A phenylalanine on one of the target's helices, a turn away from a tyrosine, offered a binder a broad aromatic surface. The target was a RelE/ParE family toxin from a type II toxin-antitoxin system of Gordonibacter urolithinfaciens, and the binder was a nanobody. All structures and outcomes here were computed, not measured.

Target sequence: MPKVIISEEFVEATAEVYSERVFNDLYRLVEMLEALPELGSTELPYAIKKRFGKDCRKIVIAPFDILYRYDKVEDTVYVAALIHQRRVH

Starting nanobody: QVQLVESGGALVQPGGSLRLSCAASGFTSRFSFMRWYRQAPGKEREWVAGMFITYGATSYEDSVKGRFTISRDDARNTVYLQMNSLKPEDTAVYYCNVYSGRQYWGQGTQVTVSS

The two are predicted to dock like this:
């Protein structure tokens, strides 16, 4: 199973999560990434790829996007961000 | 029956230290997330610190960075908030929040920083 590393940015963003559905989905998602690290979509705007890397993947847990990447060489998942979909960047 | 009990709140002088505990009982699985919040009289509850426990990831609100440390004791199923260099603006009721299949809140512990 891959190693999973969670960013400080992701943890900080969970402060804005109050929905039990969202927390439940986040918990299950991170467990799923341990089994299926390439699950997320690579179809991302250029601005996101510029900020988080071209290997960045996205999974949606509305109203949030979870951004992560998987390093096949190190067999490591980097959970980079939890971003509210209404944010304009 | 899952319960969270915060303890360790006290009256301390500015510059002092406290360690808050959040003791969990009735849990059969690991916590996945835990957070500390605080609420001063007449103010909205604010996030203080958080931990994605399974992976050991932490983050802190800017005004407490370098002063507060969140940690856990797996053997005792207890989470801590070590608070150093306390200031009067840290005066609040502190709440523990954990996620283990669902969200749980404690009832709070009072911290008062005053001469």
């Amino acid at each position: 199973m891959p190693k999973v590393i969670i960013s400080e940015e992701f943890v900080e963003a969970t402060a804005e999560v109050y929905s039990e559905r969202v927390f439940n989905d986040l918990y299950r998602l991170v467990e799923m990434l341990e089994a299926l690290p390439e699950l997320g979509s690579t179809e991302l705007p250029y601005a996101i790829k510029k900020r988080f890397g071209k290997d960045c993947r996205k999974i949606v847990i509305a109203p949030f996007d979870i951004l992560y990447r998987y390093d096949k060489v190190e067999d490591t998942v980097y959970v980079a961000a939890l971003i509210h979909q209404r944010r304009v960047h | 029956q899952v319960q969270l009990v915060e303890s360790g709140g006290a009256l301390v002088q500015p510059g002092g230290s406290l360690r808050l505990s959040c003791a969990a009982s009735g849990f059969t699985s690991r916590f996945s997330f835990m957070r500390w919040y605080r609420q001063a009289p007449g103010k909205e509850r604010e996030w203080v610190a958080g931990m994605f426990i399974t992976y050991g990831a932490t983050s802190y609100e800017d005004s407490v960075k370098g002063r507060f440390t969140i940690s856990r004791d797996d053997a005792r199923n207890t989470v801590y908030l070590q608070m150093n260099s306390l200031k009067p603006e840290d005066t609040a009721v502190y709440y523990c929040n954990v996620y283990s299949g669902r969200q749980y809140w404690g009832q709070g512990t009072q911290v008062t920083v005053s001469s």

Numbering runs sequentially along each chain, without an antibody scheme. That phenylalanine, the target's Phe23, initially met the binder's Phe33, Arg35, Tyr99 and Gln103. The binder's CDR2 loop covered a hydrophobic patch formed by the target's Val4, Ile6, Phe10 and Val30.

## Design 1: Phe52Tyr

The prediction was that Phe52Tyr, in CDR2, strengthened binding. The ring still lay against the target's Ile6, Phe10 and Val30, and now also reached Tyr27. Tyrosine apparently extended the contact without sacrificing hydrophobic packing, and this became the working design.

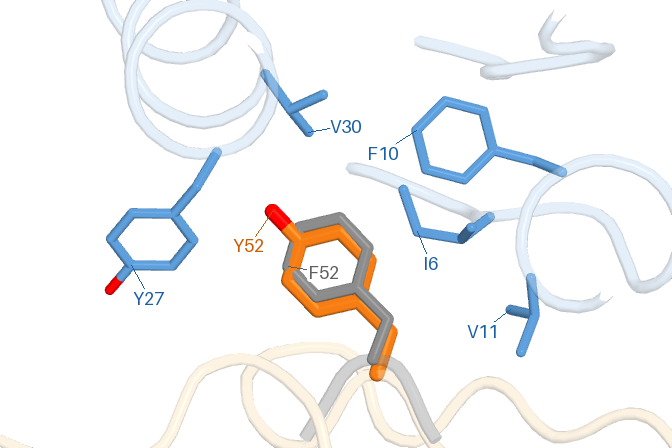
Phe52Tyr beside target Ile6, Phe10, Tyr27 and Val30, with the old side chain gray, the new one orange and the target's residues blue. The close-ups each come from a single predicted structure, whose polar contacts are dashed; the text goes by what most predictions agree on, which may be fewer bonds.

## Design 2: Phe33Val

For Phe33Val, in CDR1, the computed verdict was much worse binding. Phenylalanine had rested on the target's Thr14 and Phe23, whereas the variant could not be placed reliably. Valine was probably too short to fill that space.

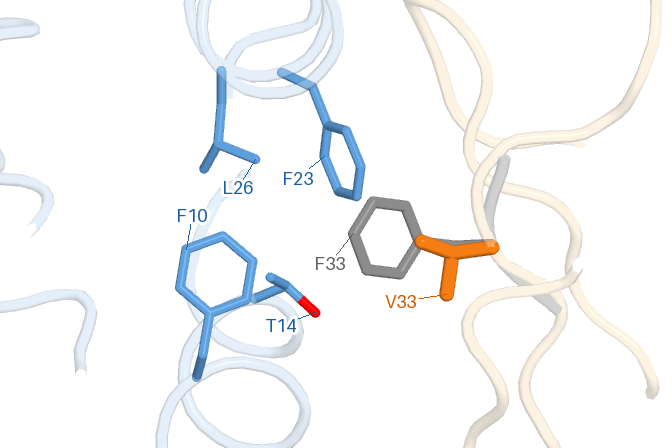
Phe33Val, overlaid on the earlier pose, near target Phe10, Thr14 and Phe23.

## Design 3: Gly50Gln

With Gly50Gln, the binder was predicted to be far looser than the working design. This CDR2 glycine had only grazed the target's Val11, and glutamine left no dependable binding arrangement. The close approach may have allowed no room for a long side chain.

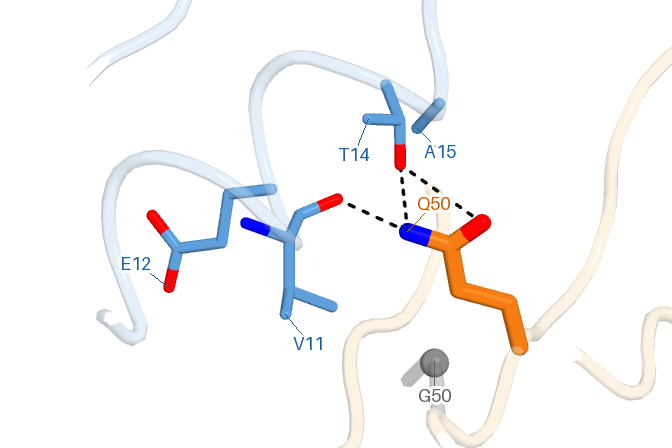
Gly50Gln near target Val11, Glu12, Thr14 and Ala15.

## Design 4: Tyr55Trp

Tyr55Trp probably impaired binding severely, according to the modelling. The CDR2 tyrosine had touched the target's Val4, Ile6 and Val30 and hydrogen-bonded to Glu34. Tryptophan kept the packing but bonded to the Val4 backbone instead. Losing the hydroxyl's bond to the carboxylate may have mattered, though the contacts hardly explained so large a decline.

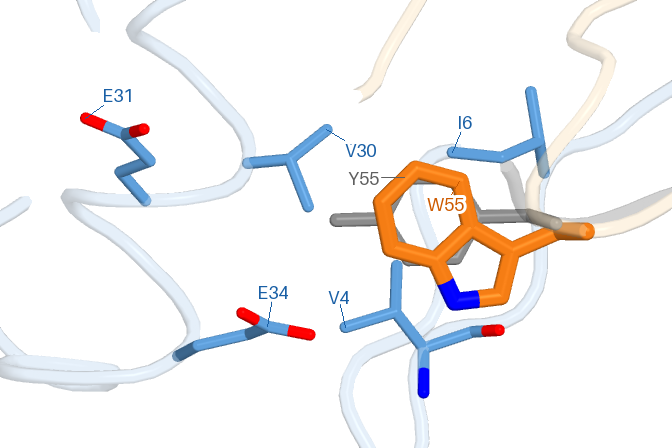
Tyr55Trp among target Val4, Ile6, Val30 and Glu34.

## Design 5: Ala57Asp

When Ala57Asp was applied in CDR2, binding was expected to weaken sharply. Alanine had sat against the target's Ile6, while the aspartate variant found no convincing placement. Burying a charge against a hydrocarbon side chain was a likely cost.

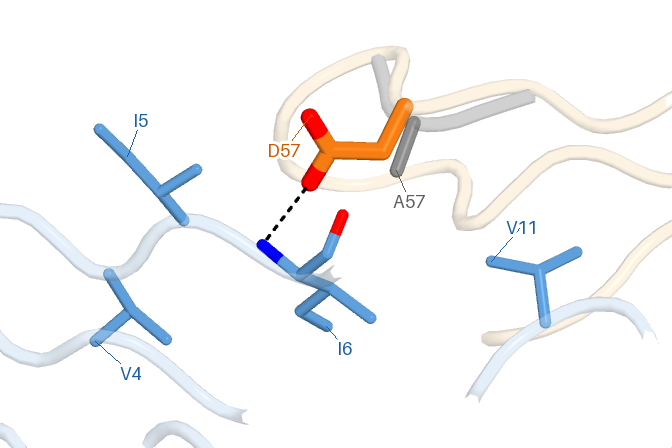
Ala57Asp near target Val4, Ile6 and Val11.

## Design 6: Met51Phe

Met51Phe left predicted affinity about the same. Both residues at this CDR2 position merely brushed the target's Val11, suggesting little direct role in recognition. The binder's Tyr99 gained contact with the target's Tyr27, but methionine was retained.

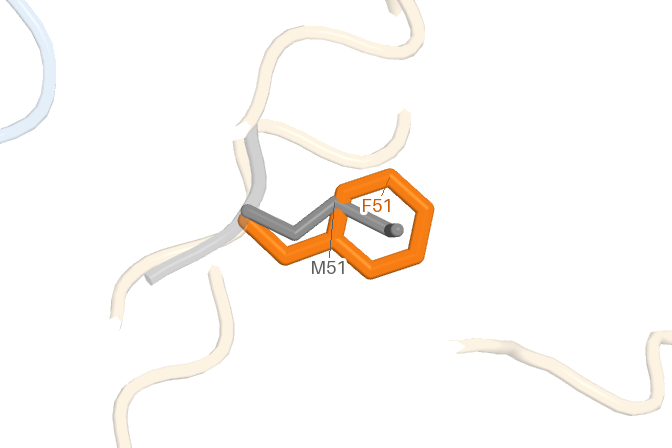
Met51Phe, with no target residue close enough to be drawn.

## Design 7: Tyr52Ser

The expectation for Tyr52Ser was much weaker binding. Serine scarcely reached the target's Ile6 and Val11, giving up the ring's packing on Ile6, Phe10, Tyr27 and Val30. A new salt bridge from the binder's Arg30 to the target's Glu34 did not compensate. A hydroxyl without the ring was evidently insufficient.

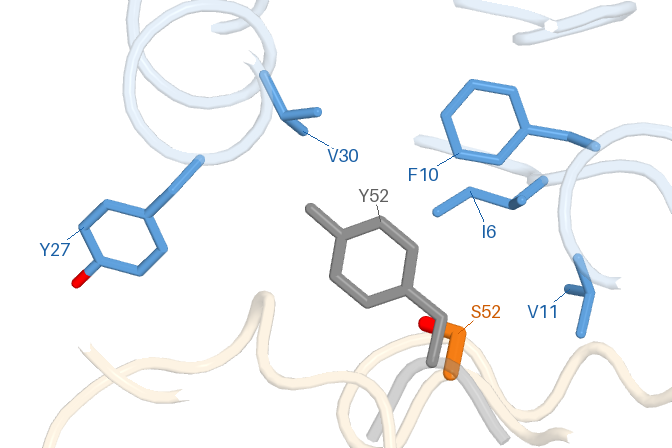
Tyr52Ser facing target Ile6, Phe10, Tyr27 and Val30.

## Design 8: Gly50Tyr

The modelled verdict on Gly50Tyr was a steep loss of binding. Glycine's light touch on the target's Val11 again gave way to a complex with no reliable geometry. Since an amide and an aromatic ring fared alike, crowding was the simplest inference.

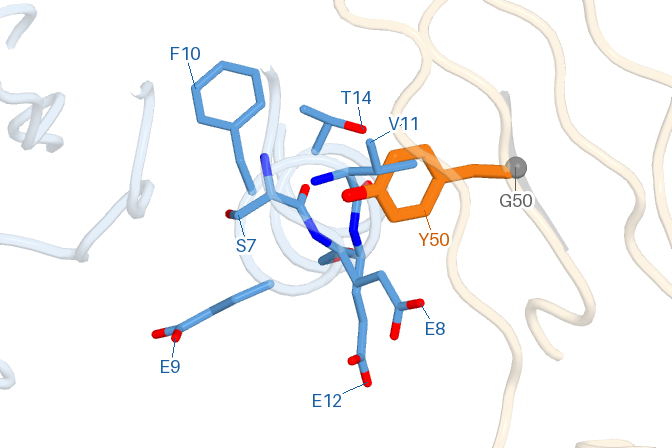
Gly50Tyr, overlaid on the earlier pose, near target Phe10, Val11, Glu12 and Thr14.

## Design 9: Gln103Trp

Gln103Trp, in CDR3, gave a binder predicted to be tighter than the working design. Glutamine had by then only skimmed the target's Val17 and Glu20. Tryptophan packed against Glu20 and Phe23 and formed a backbone hydrogen bond with Glu20. Its broad indole plausibly covered this surface better, and the replacement was carried forward.

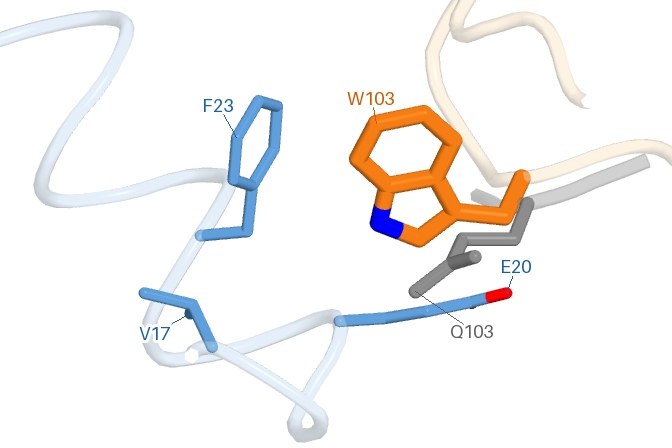
Gln103Trp beside target Val17, Glu20 and Phe23.

## Design 10: Thr54Lys

Thr54Lys probably improved binding, by the computed comparison. The CDR2 threonine had made only glancing contact with the target's Tyr27 and Glu31. Lysine lay along Glu31 and formed salt bridges with Glu31 and Glu34. A long, positive side chain seemed well matched to these neighbouring acids, and it joined the working design.

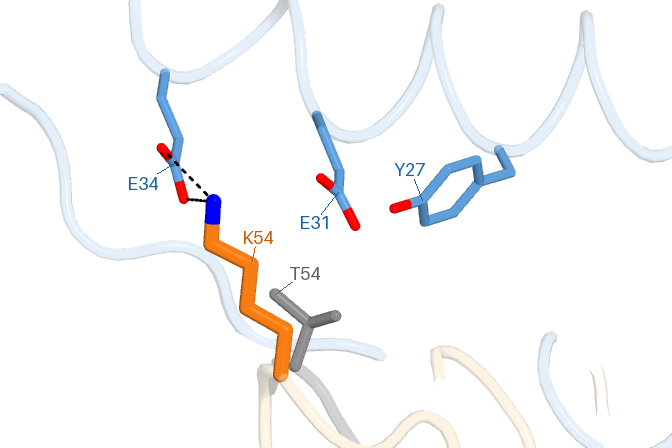
Thr54Lys near target Tyr27, Glu31 and Glu34.

## Design 11: Tyr99Val

With Tyr99Val applied in CDR3, binding was predicted to strengthen. Tyrosine had touched the target's Phe23 and Tyr27 and hydrogen-bonded to Asn24; valine kept only Phe23. The binder's Phe33 gained packing on the target's Thr14, while its Arg35 lost hydrogen bonds to Thr14 and settled against Phe23. The smaller residue may have let its neighbours repack, though the contacts gave no clear explanation. Valine was kept.

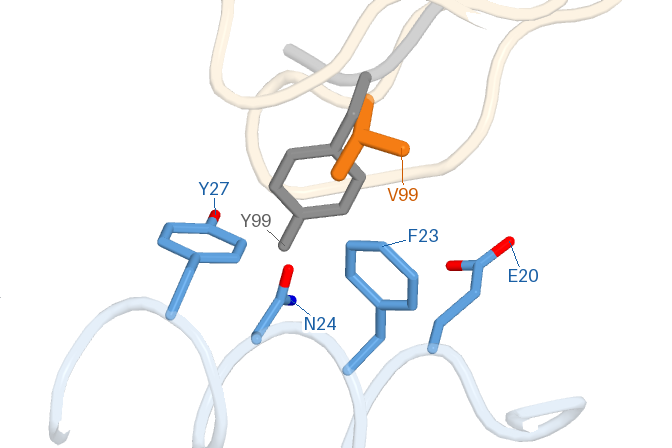
Tyr99Val near target Phe23, Asn24 and Tyr27.

## Design 12: Ser59Val

The effect of Ser59Val was to lower predicted affinity. The CDR2 serine had nestled against the target's Glu8, Val11 and Glu12, hydrogen-bonding to the Glu8 backbone. Valine kept the packing without the bond. Either that loss or its branched bulk could have been responsible.

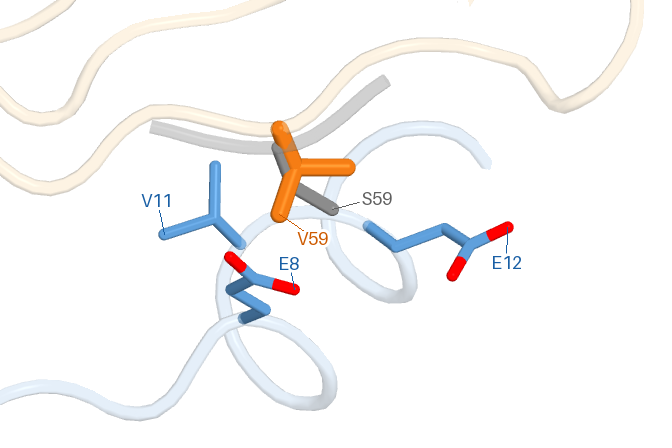
Ser59Val against target Glu8, Val11 and Glu12.

## Design 13: Ser59Ala

The prediction for Ser59Ala was essentially unchanged binding. Alanine also kept the packing and lost the bond to the target's Glu8, while the binder's Lys65 gained a salt bridge with the target's Glu12. The hydroxyl thus looked dispensable, pointing to bulk as valine's problem. Serine stayed.

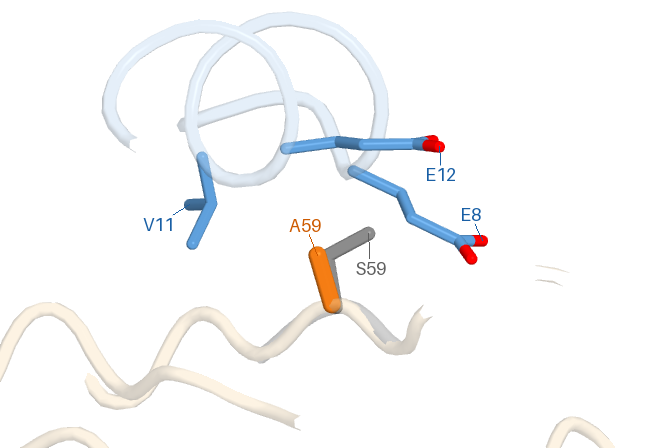
Ser59Ala against target Glu8, Val11 and Glu12.

## Design 14: Ser59Gly

For Ser59Gly, the computed verdict was steady binding. Glycine made little contact with serine's partners, but the target's Glu12 gained a backbone hydrogen bond with the binder's Tyr60 and a salt bridge with its Lys65. These may have offset the lost contacts. Serine again remained.

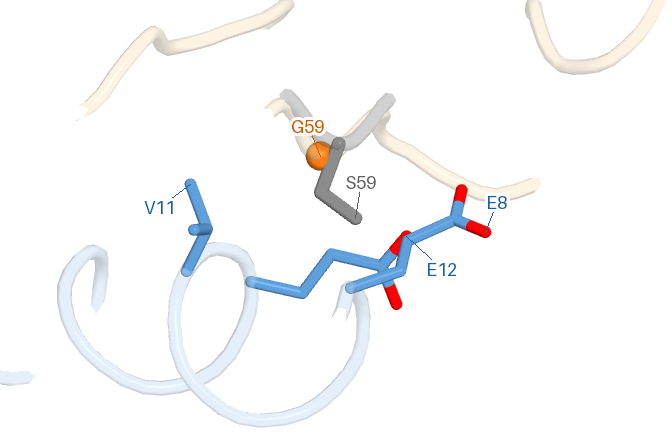
Ser59Gly near target Glu8, Val11 and Glu12.

## Design 15: Tyr52Phe

The reversion Tyr52Phe was predicted to bind more loosely than the working design. By this stage, the tyrosine hydrogen-bonded to the target's Glu31 and Tyr27 backbone. Phenylalanine preserved packing on Ile6, Phe10, Tyr27 and Val30 but lost those bonds, suggesting that the hydroxyl usefully engaged the patch's polar rim.

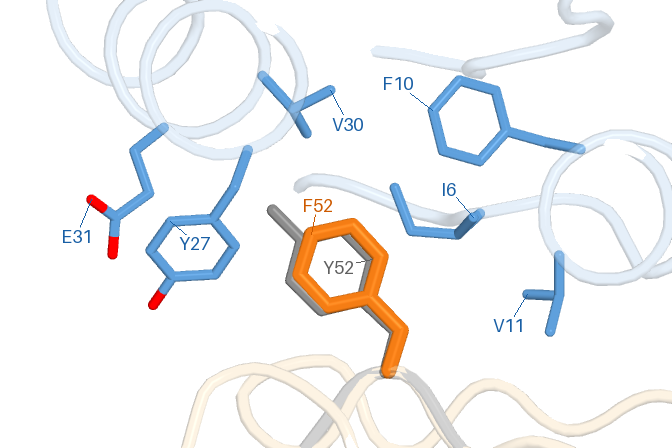
Tyr52Phe among target Ile6, Phe10, Tyr27, Val30 and Glu31.

## Design 16: Ala57Leu

Ala57Leu probably impaired binding, the modelling indicated. Leucine added the target's Val11 to alanine's contact with Ile6, but the binder's Tyr52 lost its packing on the target's Phe10 and Tyr27. The extra bulk seemingly disturbed a more valuable neighbour, so size may also have counted against aspartate here.

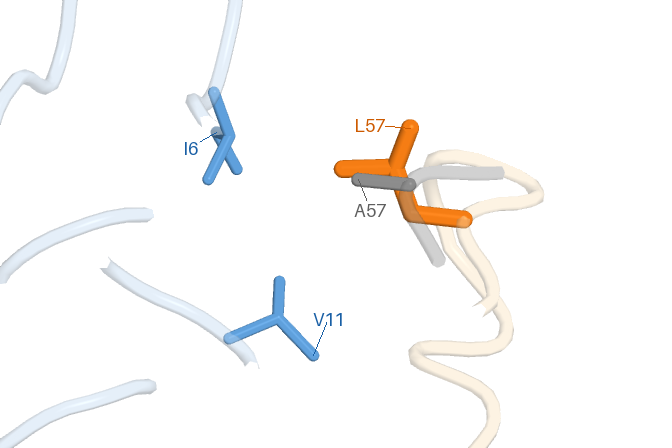
Ala57Leu beside target Ile6 and Val11.

## Design 17: Tyr52Ile

When Tyr52Ile was applied, binding was expected to weaken greatly. Isoleucine touched the target's Ile6, Phe10 and Val11, but lost Tyr27, Val30 and Glu31, along with tyrosine's hydrogen bonds. Hydrophobicity alone appeared inadequate without a ring long enough to span the patch.

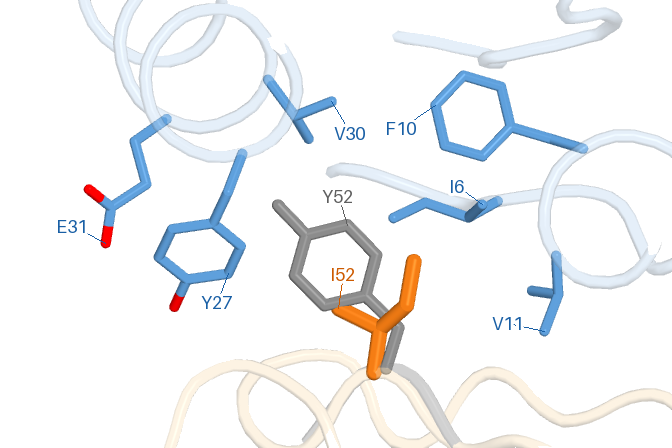
Tyr52Ile facing target Ile6, Phe10, Val11, Tyr27, Val30 and Glu31.

## What the target favored

The best design overall was design 11, carrying Phe52Tyr + Thr54Lys + Tyr99Val + Gln103Trp. It was predicted to bind far better than the starting nanobody, with a confidently modelled interface.

Final nanobody: QVQLVESGGALVQPGGSLRLSCAASGFTSRFSFMRWYRQAPGKEREWVAGMYIKYGATSYEDSVKGRFTISRDDARNTVYLQMNSLKPEDTAVYYCNVVSGRWYWGQGTQVTVSS

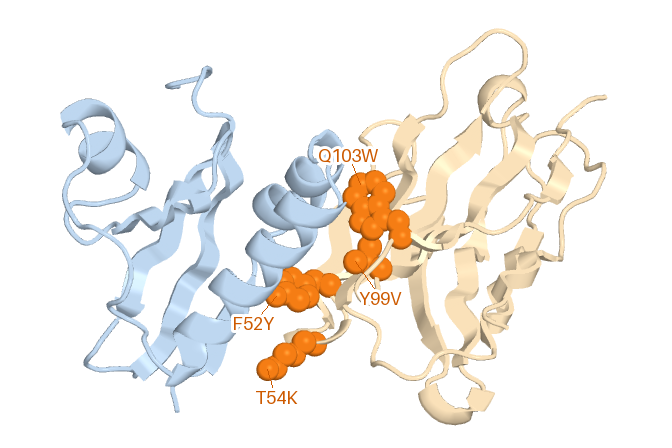
The whole final complex, with the target pale blue, the binder pale orange and side chains differing from the start shown as orange spheres.

The predictions favored an aromatic ring at binder position 52, spanning the target's Ile6, Phe10, Tyr27 and Val30, preferably tyrosine for its bonds at the rim. Beside it, they favored lysine at 54 and tyrosine at 55, facing the acidic Glu31 and Glu34. Around the target's Phe23, the preferred combination was phenylalanine at binder position 33, compact valine at 99 and broad tryptophan at 103.

Elsewhere in the binder, the predictions favored small residues: glycine at 50, alanine at 57, and serine, alanine or glycine at 59. They argued against adding bulk at those positions, placing an acid against the target's Ile6, enlarging the ring at 55, or removing the rings at 33 and 52.